Biochemist: The target is phycocyanin from Gemmatimonadota: MDAVTPSAEGRAASRLLAQKTELAHAVTEAMYAERPELLERYGETGRARCLEDLHFTLEHLVPAVDLGDASMFAGYVRWLDALLRARGVPTRDVLRSLELVEREVRARFPDDEADAVAPYVRAGIEVVT

The starting minibinder is: SEREEALREFEEYLEFARRVIERLERRIERSGGGASERERELLRYLEDLYPRMVEVYIDYAKQ

Folding the sequences together gives this model.
């Protein structure tokens, strides 16, 4: 532990870890609220998988932010996109989920911590666009 | 195929993640007793996460 003043990235990583389950639920709810047709397309099983994938996504975001290693998150997202496309999920759904992660973090975190997270989420967005 | 692409991307991601863990391990070992609790917590986190990533890969490769 840095004894005196953790960086904004360190604080953000700790908050991500503490809130990852809440964030995963919030993003899943937002996705299905703004696009109700996803439930018809993917079903309740698909929604549960979306939640699990978002939880896993947030678990990978934590170390990327904590280490300052955007390539770690980008690599995860590249794999996630390829996996989901092979399962019939279009890239635009992965892209939207990442946009919602950034939005929900902004809504919940102090501004300096949300600023610290944004470049890592954006690195993931860039590999799927 | 998309399946082959997904497996390739996952293998690349696993290799990258392993290298990150190894670098962190070496950093902590070189610090002796000086490594921060935060760095040790991160290593423990990654050591828990990595086997779960491998399990996901294995399950996908069997399909």
């Amino acid at each position: 532990m840095d004894a005196v003043t953790p960086s904004a990235e360190g604080r953000a990583a700790s908050r991500l870890l503490a809130q990852k389950t809440e964030l995963a639920h919030a993003v899943t709810e937002a996705m299905y609220a703004e696009r109700p047709e996803l439930l018809e397309r993917y079903g309740e099983t698909g929604r549960a998988r979306c939640l699990e994938d978002l939880h896993f996504t947030l678990e990978h975001l934590v170390p990327a932010v904590d280490l300052g290693d955007a390539s770690m998150f980008a690599g995860y997202v590249r794999w996630l996109d390829a996996l989901l496309r092979a399962r019939g999920v279009p890239t635009r759904d992965v892209l939207r989920s990442l946009e919602l992660v950034e939005r929900e973090v902004r809504a919940r975190f102090p501004d300096d911590e949300a600023d610290a997270v944004a470049p890592y989420v954006r690195a993931g967005i860039e590999v799927v666009t | 195929s998309e399946r082959e692409e997904a497996l390739r991307e996952f293998e690349e991601y696993l290799e990258f993640a392993r290298r990150v863990i190894e670098r962190l391990e070496r950093r902590i070992e070189r610090s002796g007793g000086g490594a921060s609790e935060r760095e040790r917590e991160l290593l423990r986190y990654l050591e828990d996460l990595y086997p779960r990533m491998v399990e996901v890969y294995i399950d996908y490769a069997k399909q």

Structural biologist: All structures and binding effects here are computational predictions, not experimental measurements.

Biochemist: Could Tyr13Phe cost the binder some of its grip?

Structural biologist: No, the predicted grip stays about the same. This helix 1 residue loses its hydrogen bond to target His60, but still packs against His60, Gly75 and Tyr76, so the hydroxyl seems dispensable. The starting design is kept.

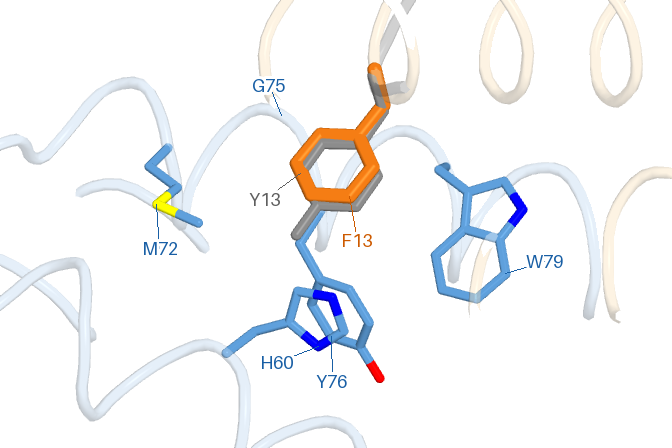
Binder Tyr13Phe, with the old side chain gray, the new one orange, and target residues including His60, Gly75 and Tyr76 blue. These views use one predicted model apiece and draw its polar contacts as dashes; some don't hold up in repeat predictions, and the text doesn't count them.

Biochemist: Is Glu9Pro expected to keep, gain or lose binding?

Structural biologist: Likely to lose a great deal. Glu9 lies against target Arg78, Trp79 and Ala82, forming a salt bridge with Arg78. The variant cannot be placed reliably, perhaps because proline both removes the charge and disrupts helix 1.

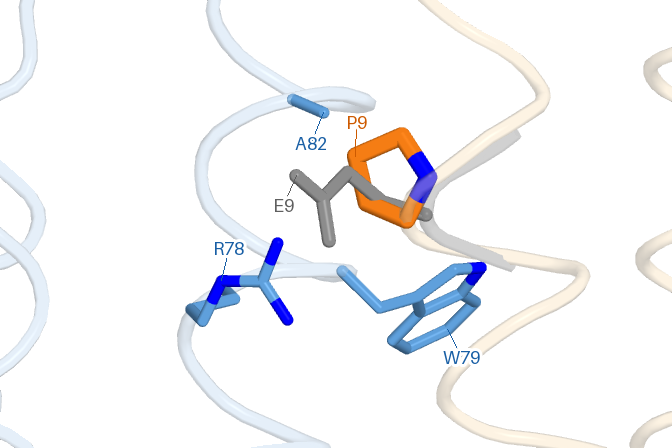
Glu9Pro beside target Arg78, Trp79 and Ala82.

Biochemist: Stronger or weaker with Tyr45Thr?

Structural biologist: Weaker, as modelled. From helix 2, Tyr45 covers target Leu17, Glu59, Val62 and Pro63 and hydrogen-bonds to Glu59's backbone. Threonine only grazes Leu17, and looks too short for this largely nonpolar patch.

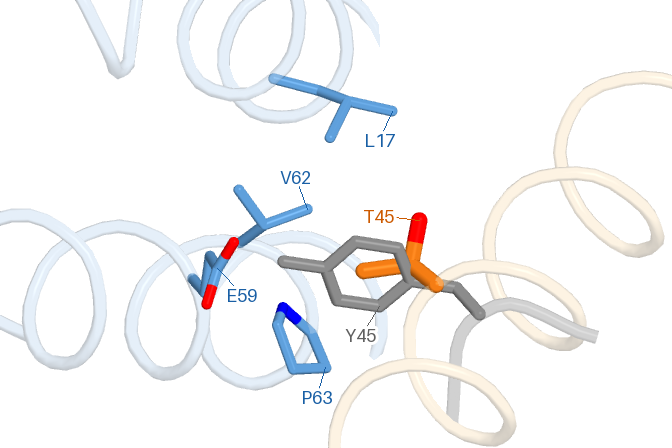
Tyr45Thr with target Leu17, Glu59, Val62 and Pro63.

Biochemist: Is Tyr13Val with Met53Asn worth it?

Structural biologist: Probably not; binding is predicted to fall. Val13 loses target His60 and only brushes Gly75 and Tyr76. On helix 2, Asn53 hydrogen-bonds to that histidine, where methionine simply packs. This variant alone cannot separate their effects.

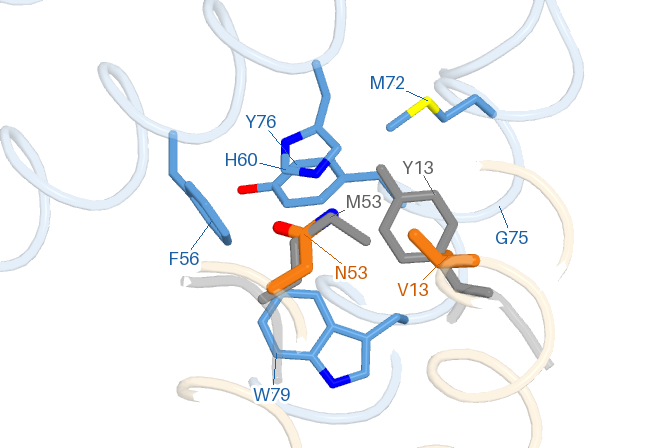
Tyr13Val and Met53Asn near target His60, Gly75 and Tyr76.

Biochemist: Does Tyr13Lys at least match the best design so far?

Structural biologist: No, it is predicted to fall far short, with no dependable binding pose. A flexible, charged chain is probably a poor replacement for a ring resting on target His60, Gly75 and Tyr76.

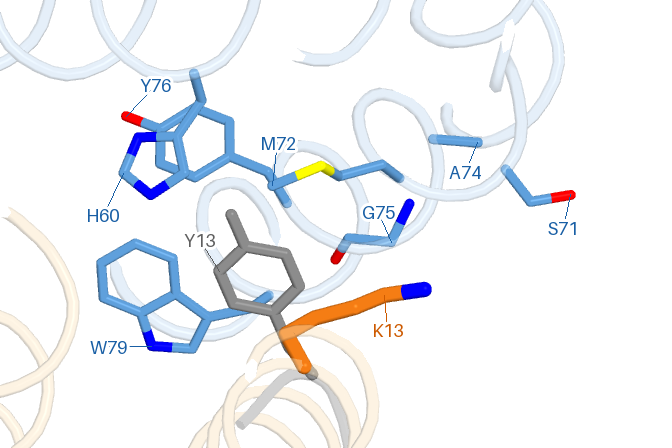
Tyr13Lys laid onto the earlier pose, near target His60, Gly75 and Tyr76.

Biochemist: Do Glu2Met and Val56Ala make the binder stick better?

Structural biologist: No, computed binding stays roughly level, and neither is kept. Met2, early in helix 1, still touches target Arg85 and Ala86 but loses the Arg85 salt bridge. On helix 2, Ala56 gives up valine's packing against target Phe56 and Trp79. The contacts don't explain why this costs so little.

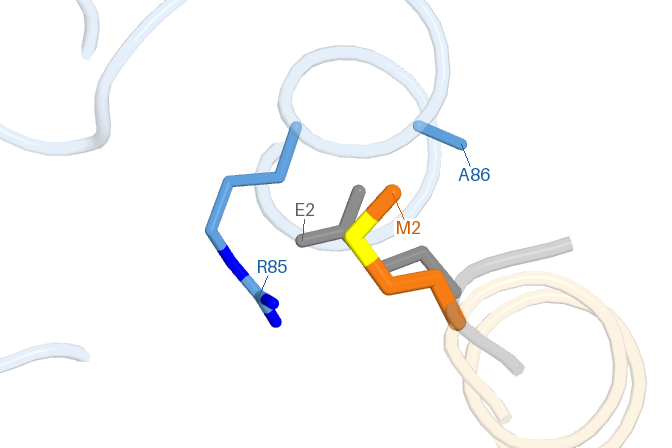
Glu2Met beside target Arg85 and Ala86.

Biochemist: Could Tyr13Arg loosen the grip?

Structural biologist: Yes, the predicted grip loosens sharply, and no trustworthy pose emerges. As with lysine, the ring's site on target His60, Gly75 and Tyr76 seems unsuited to a long, positive side chain.

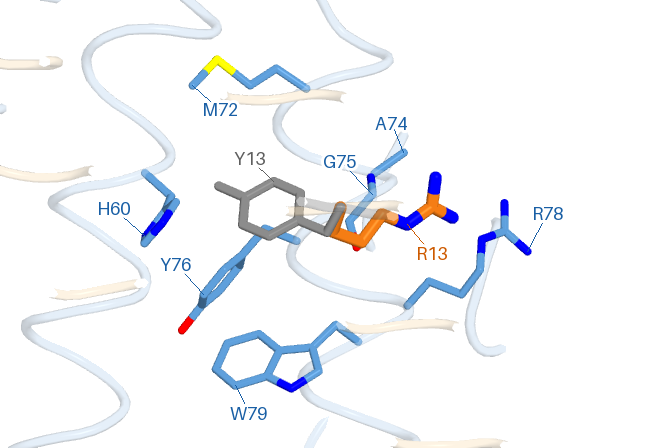
Tyr13Arg laid onto the earlier pose, near target His60, Gly75 and Tyr76.

Biochemist: Should Met53Asn alone keep, gain or lose binding?

Structural biologist: Likely to gain a lot, making this the best design so far. Asparagine replaces methionine's packing on target His60 with a hydrogen bond, while binder Tyr13 gives up its own bond there. A compact amide may be the histidine's better partner. This also implicates Tyr13Val in the earlier pair's decline.

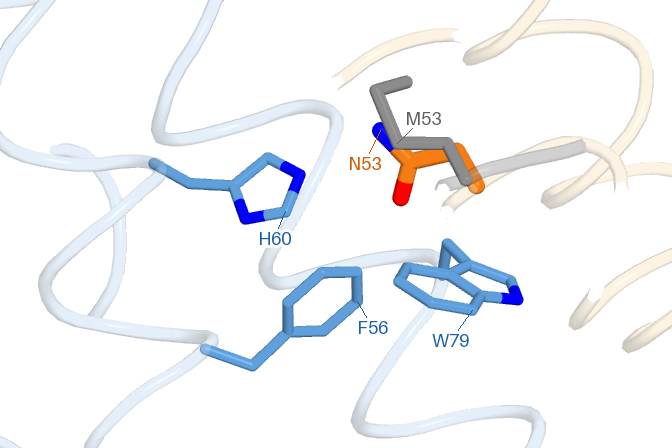
Met53Asn with target Phe56, His60 and Trp79.

Biochemist: Add Glu2Phe and Arg38His: stronger or weaker?

Structural biologist: Weaker, by prediction. Phe2 touches target Arg85 as well as Ala86. On helix 2, His38 loses arginine's contact with target Met1 and trades the salt bridge to target Asp66 for a hydrogen bond and packing. Losing that charge pair may matter, but neither substitution is isolated.

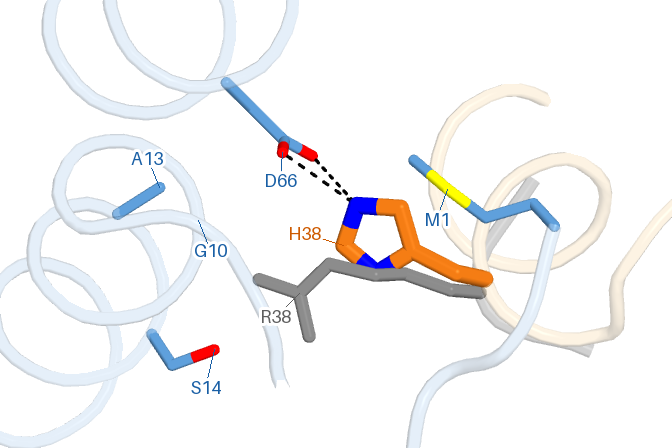
Arg38His near target Met1 and Asp66.

Biochemist: Is Glu2Leu with Arg52Lys worth making?

Structural biologist: Probably, yes. A gain is predicted, and both carry forward. Leu2 rests on target Ala86, as glutamate does. Lys52, on helix 2, preserves the salt bridge to target Glu59 and adds contact with target Phe56. Better nonpolar packing at either site could be responsible.

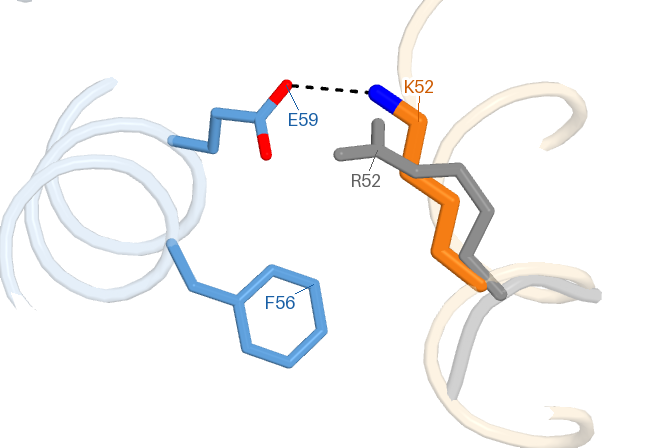
Arg52Lys beside target Phe56 and Glu59.

Biochemist: With the best design so far as the bar, does Tyr13Val plus Tyr45Thr clear it?

Structural biologist: No, predicted binding falls far below it, and the binder's placement is uncertain. One ring normally covers target His60, Gly75 and Tyr76, the other Glu59, Val62 and Pro63. Removing both probably strips an anchor from each helix.

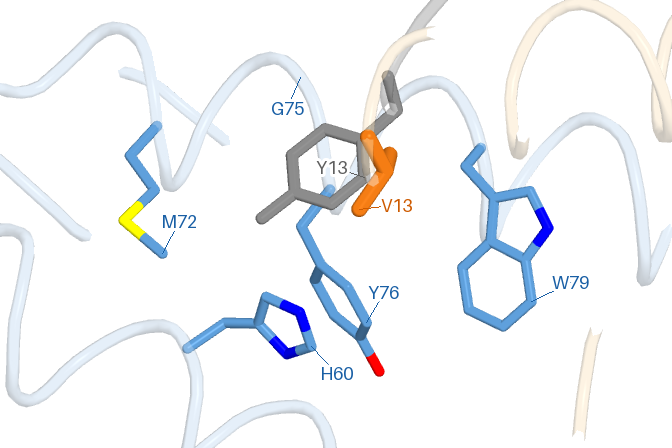
Tyr13Val near target His60, Gly75 and Tyr76.

Biochemist: Does the binder stick better with Phe10Ile and Leu49Ile?

Structural biologist: No, modelled binding worsens. On helix 1, Ile10 loses phenylalanine's contact with target Trp79. On helix 2, Ile49 keeps target Glu59 but loses Phe56 and His60. The binder shifts, breaking its Glu5 salt bridge to target Arg85. Isoleucine's branching near the backbone may fit poorly at either site.

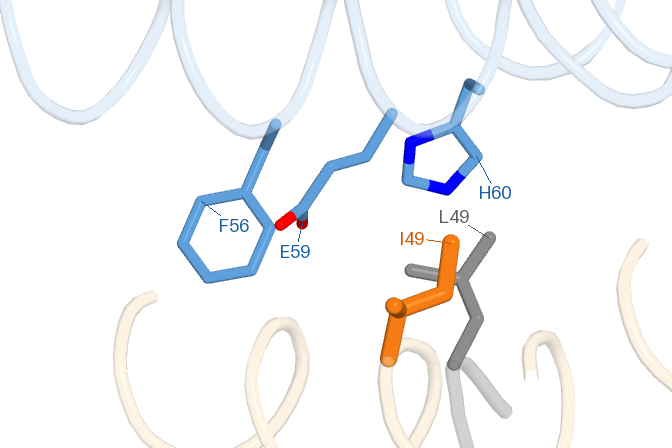
Leu49Ile with target Phe56, Glu59 and His60.

Biochemist: Could Leu2Glu with Glu9Leu cost some grip?

Structural biologist: No, the expected grip is about unchanged, and neither is adopted. Glu2 exchanges packing on target Ala86 for a salt bridge to Arg85. Leu9 keeps target Arg78 and Trp79 but loses Ala82. The effects may be small or may cancel.

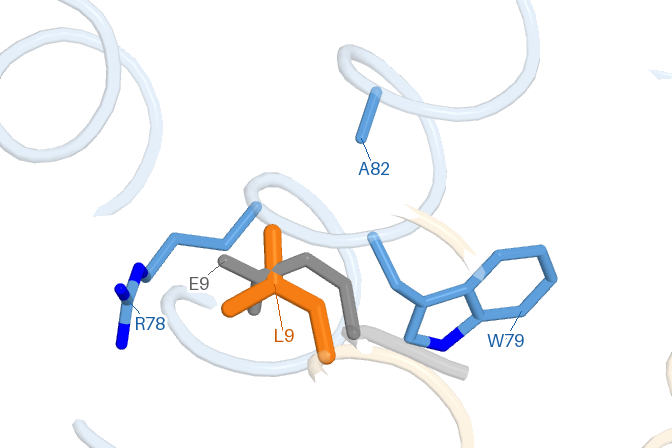
Glu9Leu beside target Arg78, Trp79 and Ala82.

Biochemist: Would Phe10Ser keep, gain or lose binding?

Structural biologist: Likely to gain, and it becomes the best design so far. Serine still touches target Trp79 and adds a hydrogen bond to it. Binder Ala6, Asn53 and Tyr60 also pick up target Leu83, Trp79 and Ala86, respectively, suggesting that a small polar residue lets its neighbours settle closer.

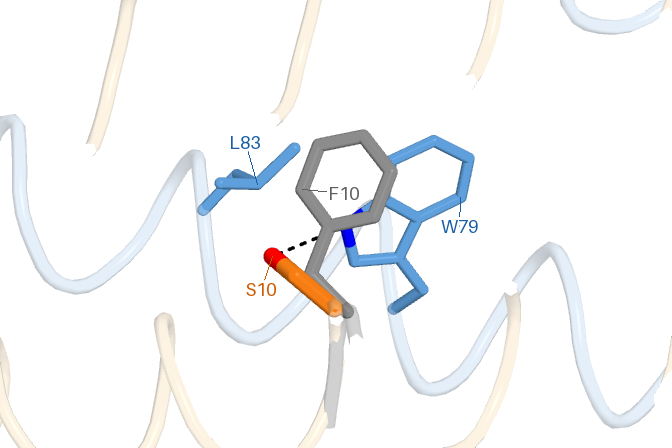
Phe10Ser beside target Trp79 and Leu83.

Biochemist: Is Leu7Ile stronger or weaker?

Structural biologist: Weaker, in the prediction. Neither side chain makes lasting contact with the target, so any effect is presumably indirect. Binder Glu9 loses target Trp79 and binder Tyr13 loses target His60, possibly because isoleucine perturbs helix 1.

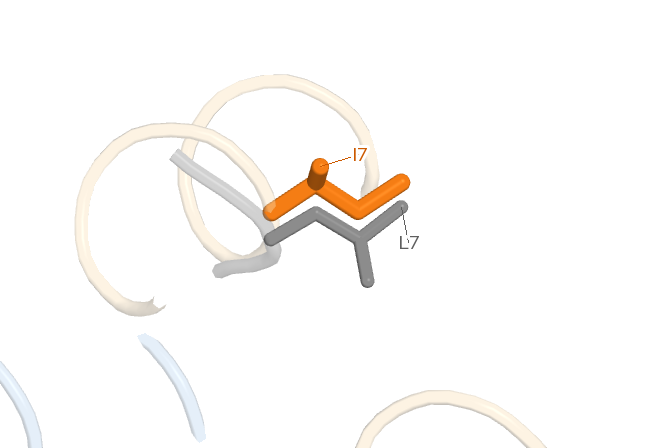
Leu7Ile, with no target residue close enough to draw.

Biochemist: Are Phe16Thr and Leu24Gln worth it?

Structural biologist: Probably not; a steep drop is predicted. Both sit on helix 1. Phe16 lies against target Ser71 and Met72, whereas threonine reaches only Met72. Gln24 skims target Leu67, where leucine has no steady contact. Lost ring packing or a less stable binder could contribute.

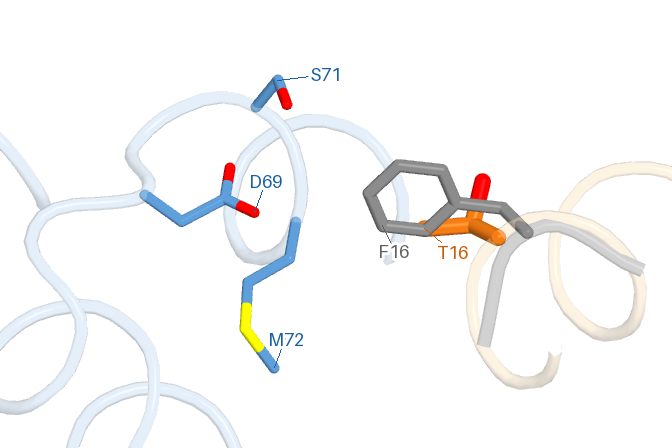
Phe16Thr with target Asp69, Ser71 and Met72.

Biochemist: Does Tyr13Val alone measure up to the best design so far?

Structural biologist: No, its computed binding is far worse. Tyr13 now spans target His60, Gly75, Tyr76 and Trp79, and valine retains only Trp79. The pose shifts, and binder Tyr45 loses its hydrogen bond to target Glu59's backbone. The ring apparently helps position both helices.

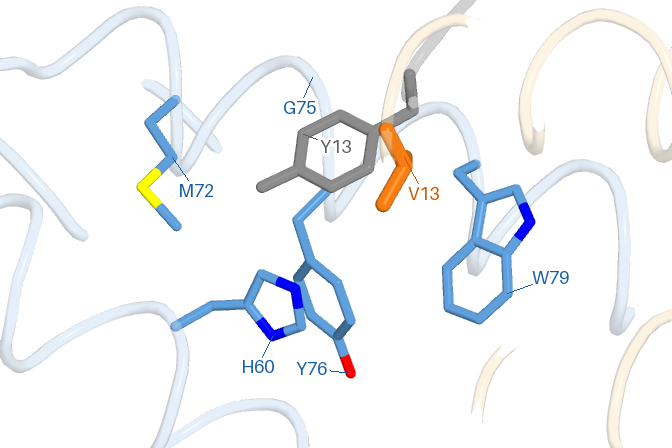
Tyr13Val among target His60, Gly75, Tyr76 and Trp79.

Biochemist: Does Val20Ala make it stick better?

Structural biologist: No, predicted binding stays about where it is, so valine remains. This helix 1 position swaps a glancing contact with target Leu67 for one with Met72, and appears peripheral.

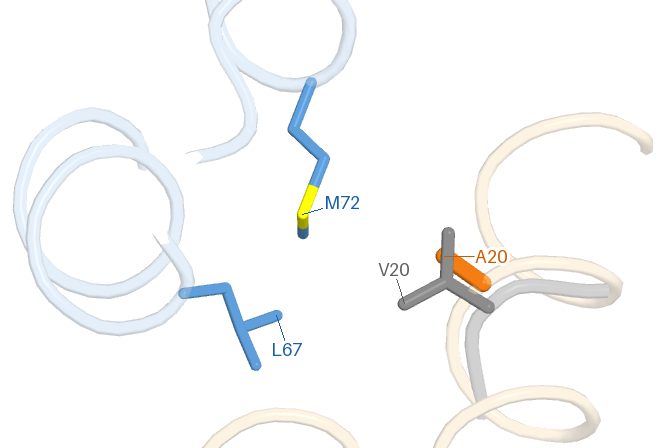
Val20Ala near target Leu67 and Met72.

Biochemist: Could Ser31Leu with Tyr45Ile weaken the grip?

Structural biologist: Yes, the modelled grip loosens. Position 31, on helix 1, has no stable target contact either way. Ile45 only grazes target Leu17, Val62 and Pro63 and loses the bond to Glu59's backbone. That suggests hydrophobicity alone cannot replace tyrosine, though Ser31Leu may contribute.

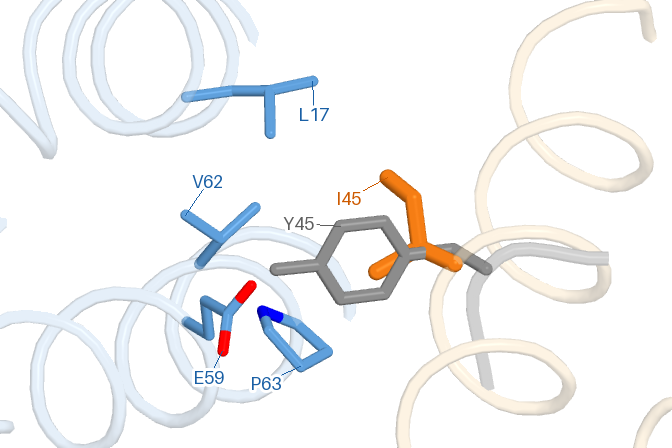
Tyr45Ile with target Leu17, Glu59, Val62 and Pro63.

Biochemist: Which design is best overall?

Structural biologist: The one carrying Glu2Leu, Phe10Ser, Arg52Lys and Met53Asn, which has a confidently modelled interface and is predicted to bind far better than the start: SLREEALRESEEYLEFARRVIERLERRIERSGGGASERERELLRYLEDLYPKNVEVYIDYAKQ

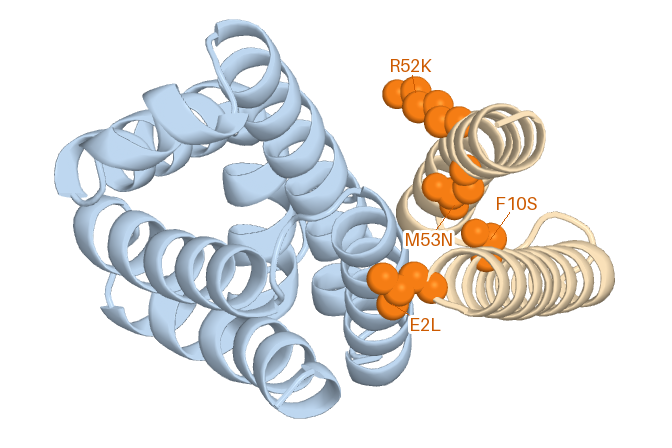
The final complex, with the target pale blue, the binder pale orange and side chains that differ from the start as orange spheres.

Biochemist: What does this target want from a binder?

Structural biologist: The predictions favor an aromatic anchor on each helix: tyrosine or phenylalanine at binder position 13, against target His60, Gly75 and Tyr76, and tyrosine at 45, across target Leu17, Val62 and Pro63. They also favor compact hydrogen-bonding residues, with Asn53 facing target His60 and Ser10 facing target Trp79.

Paired substitutions give less certain support for binder Leu2, Phe16 and Leu49, and for positive charges at Arg38 and Lys52, opposite target Asp66 and Glu59. The predictions discourage proline at binder position 9, valine or a positive charge at 13, short branched replacements at 45, and isoleucine at 7, even though that position lies off the interface.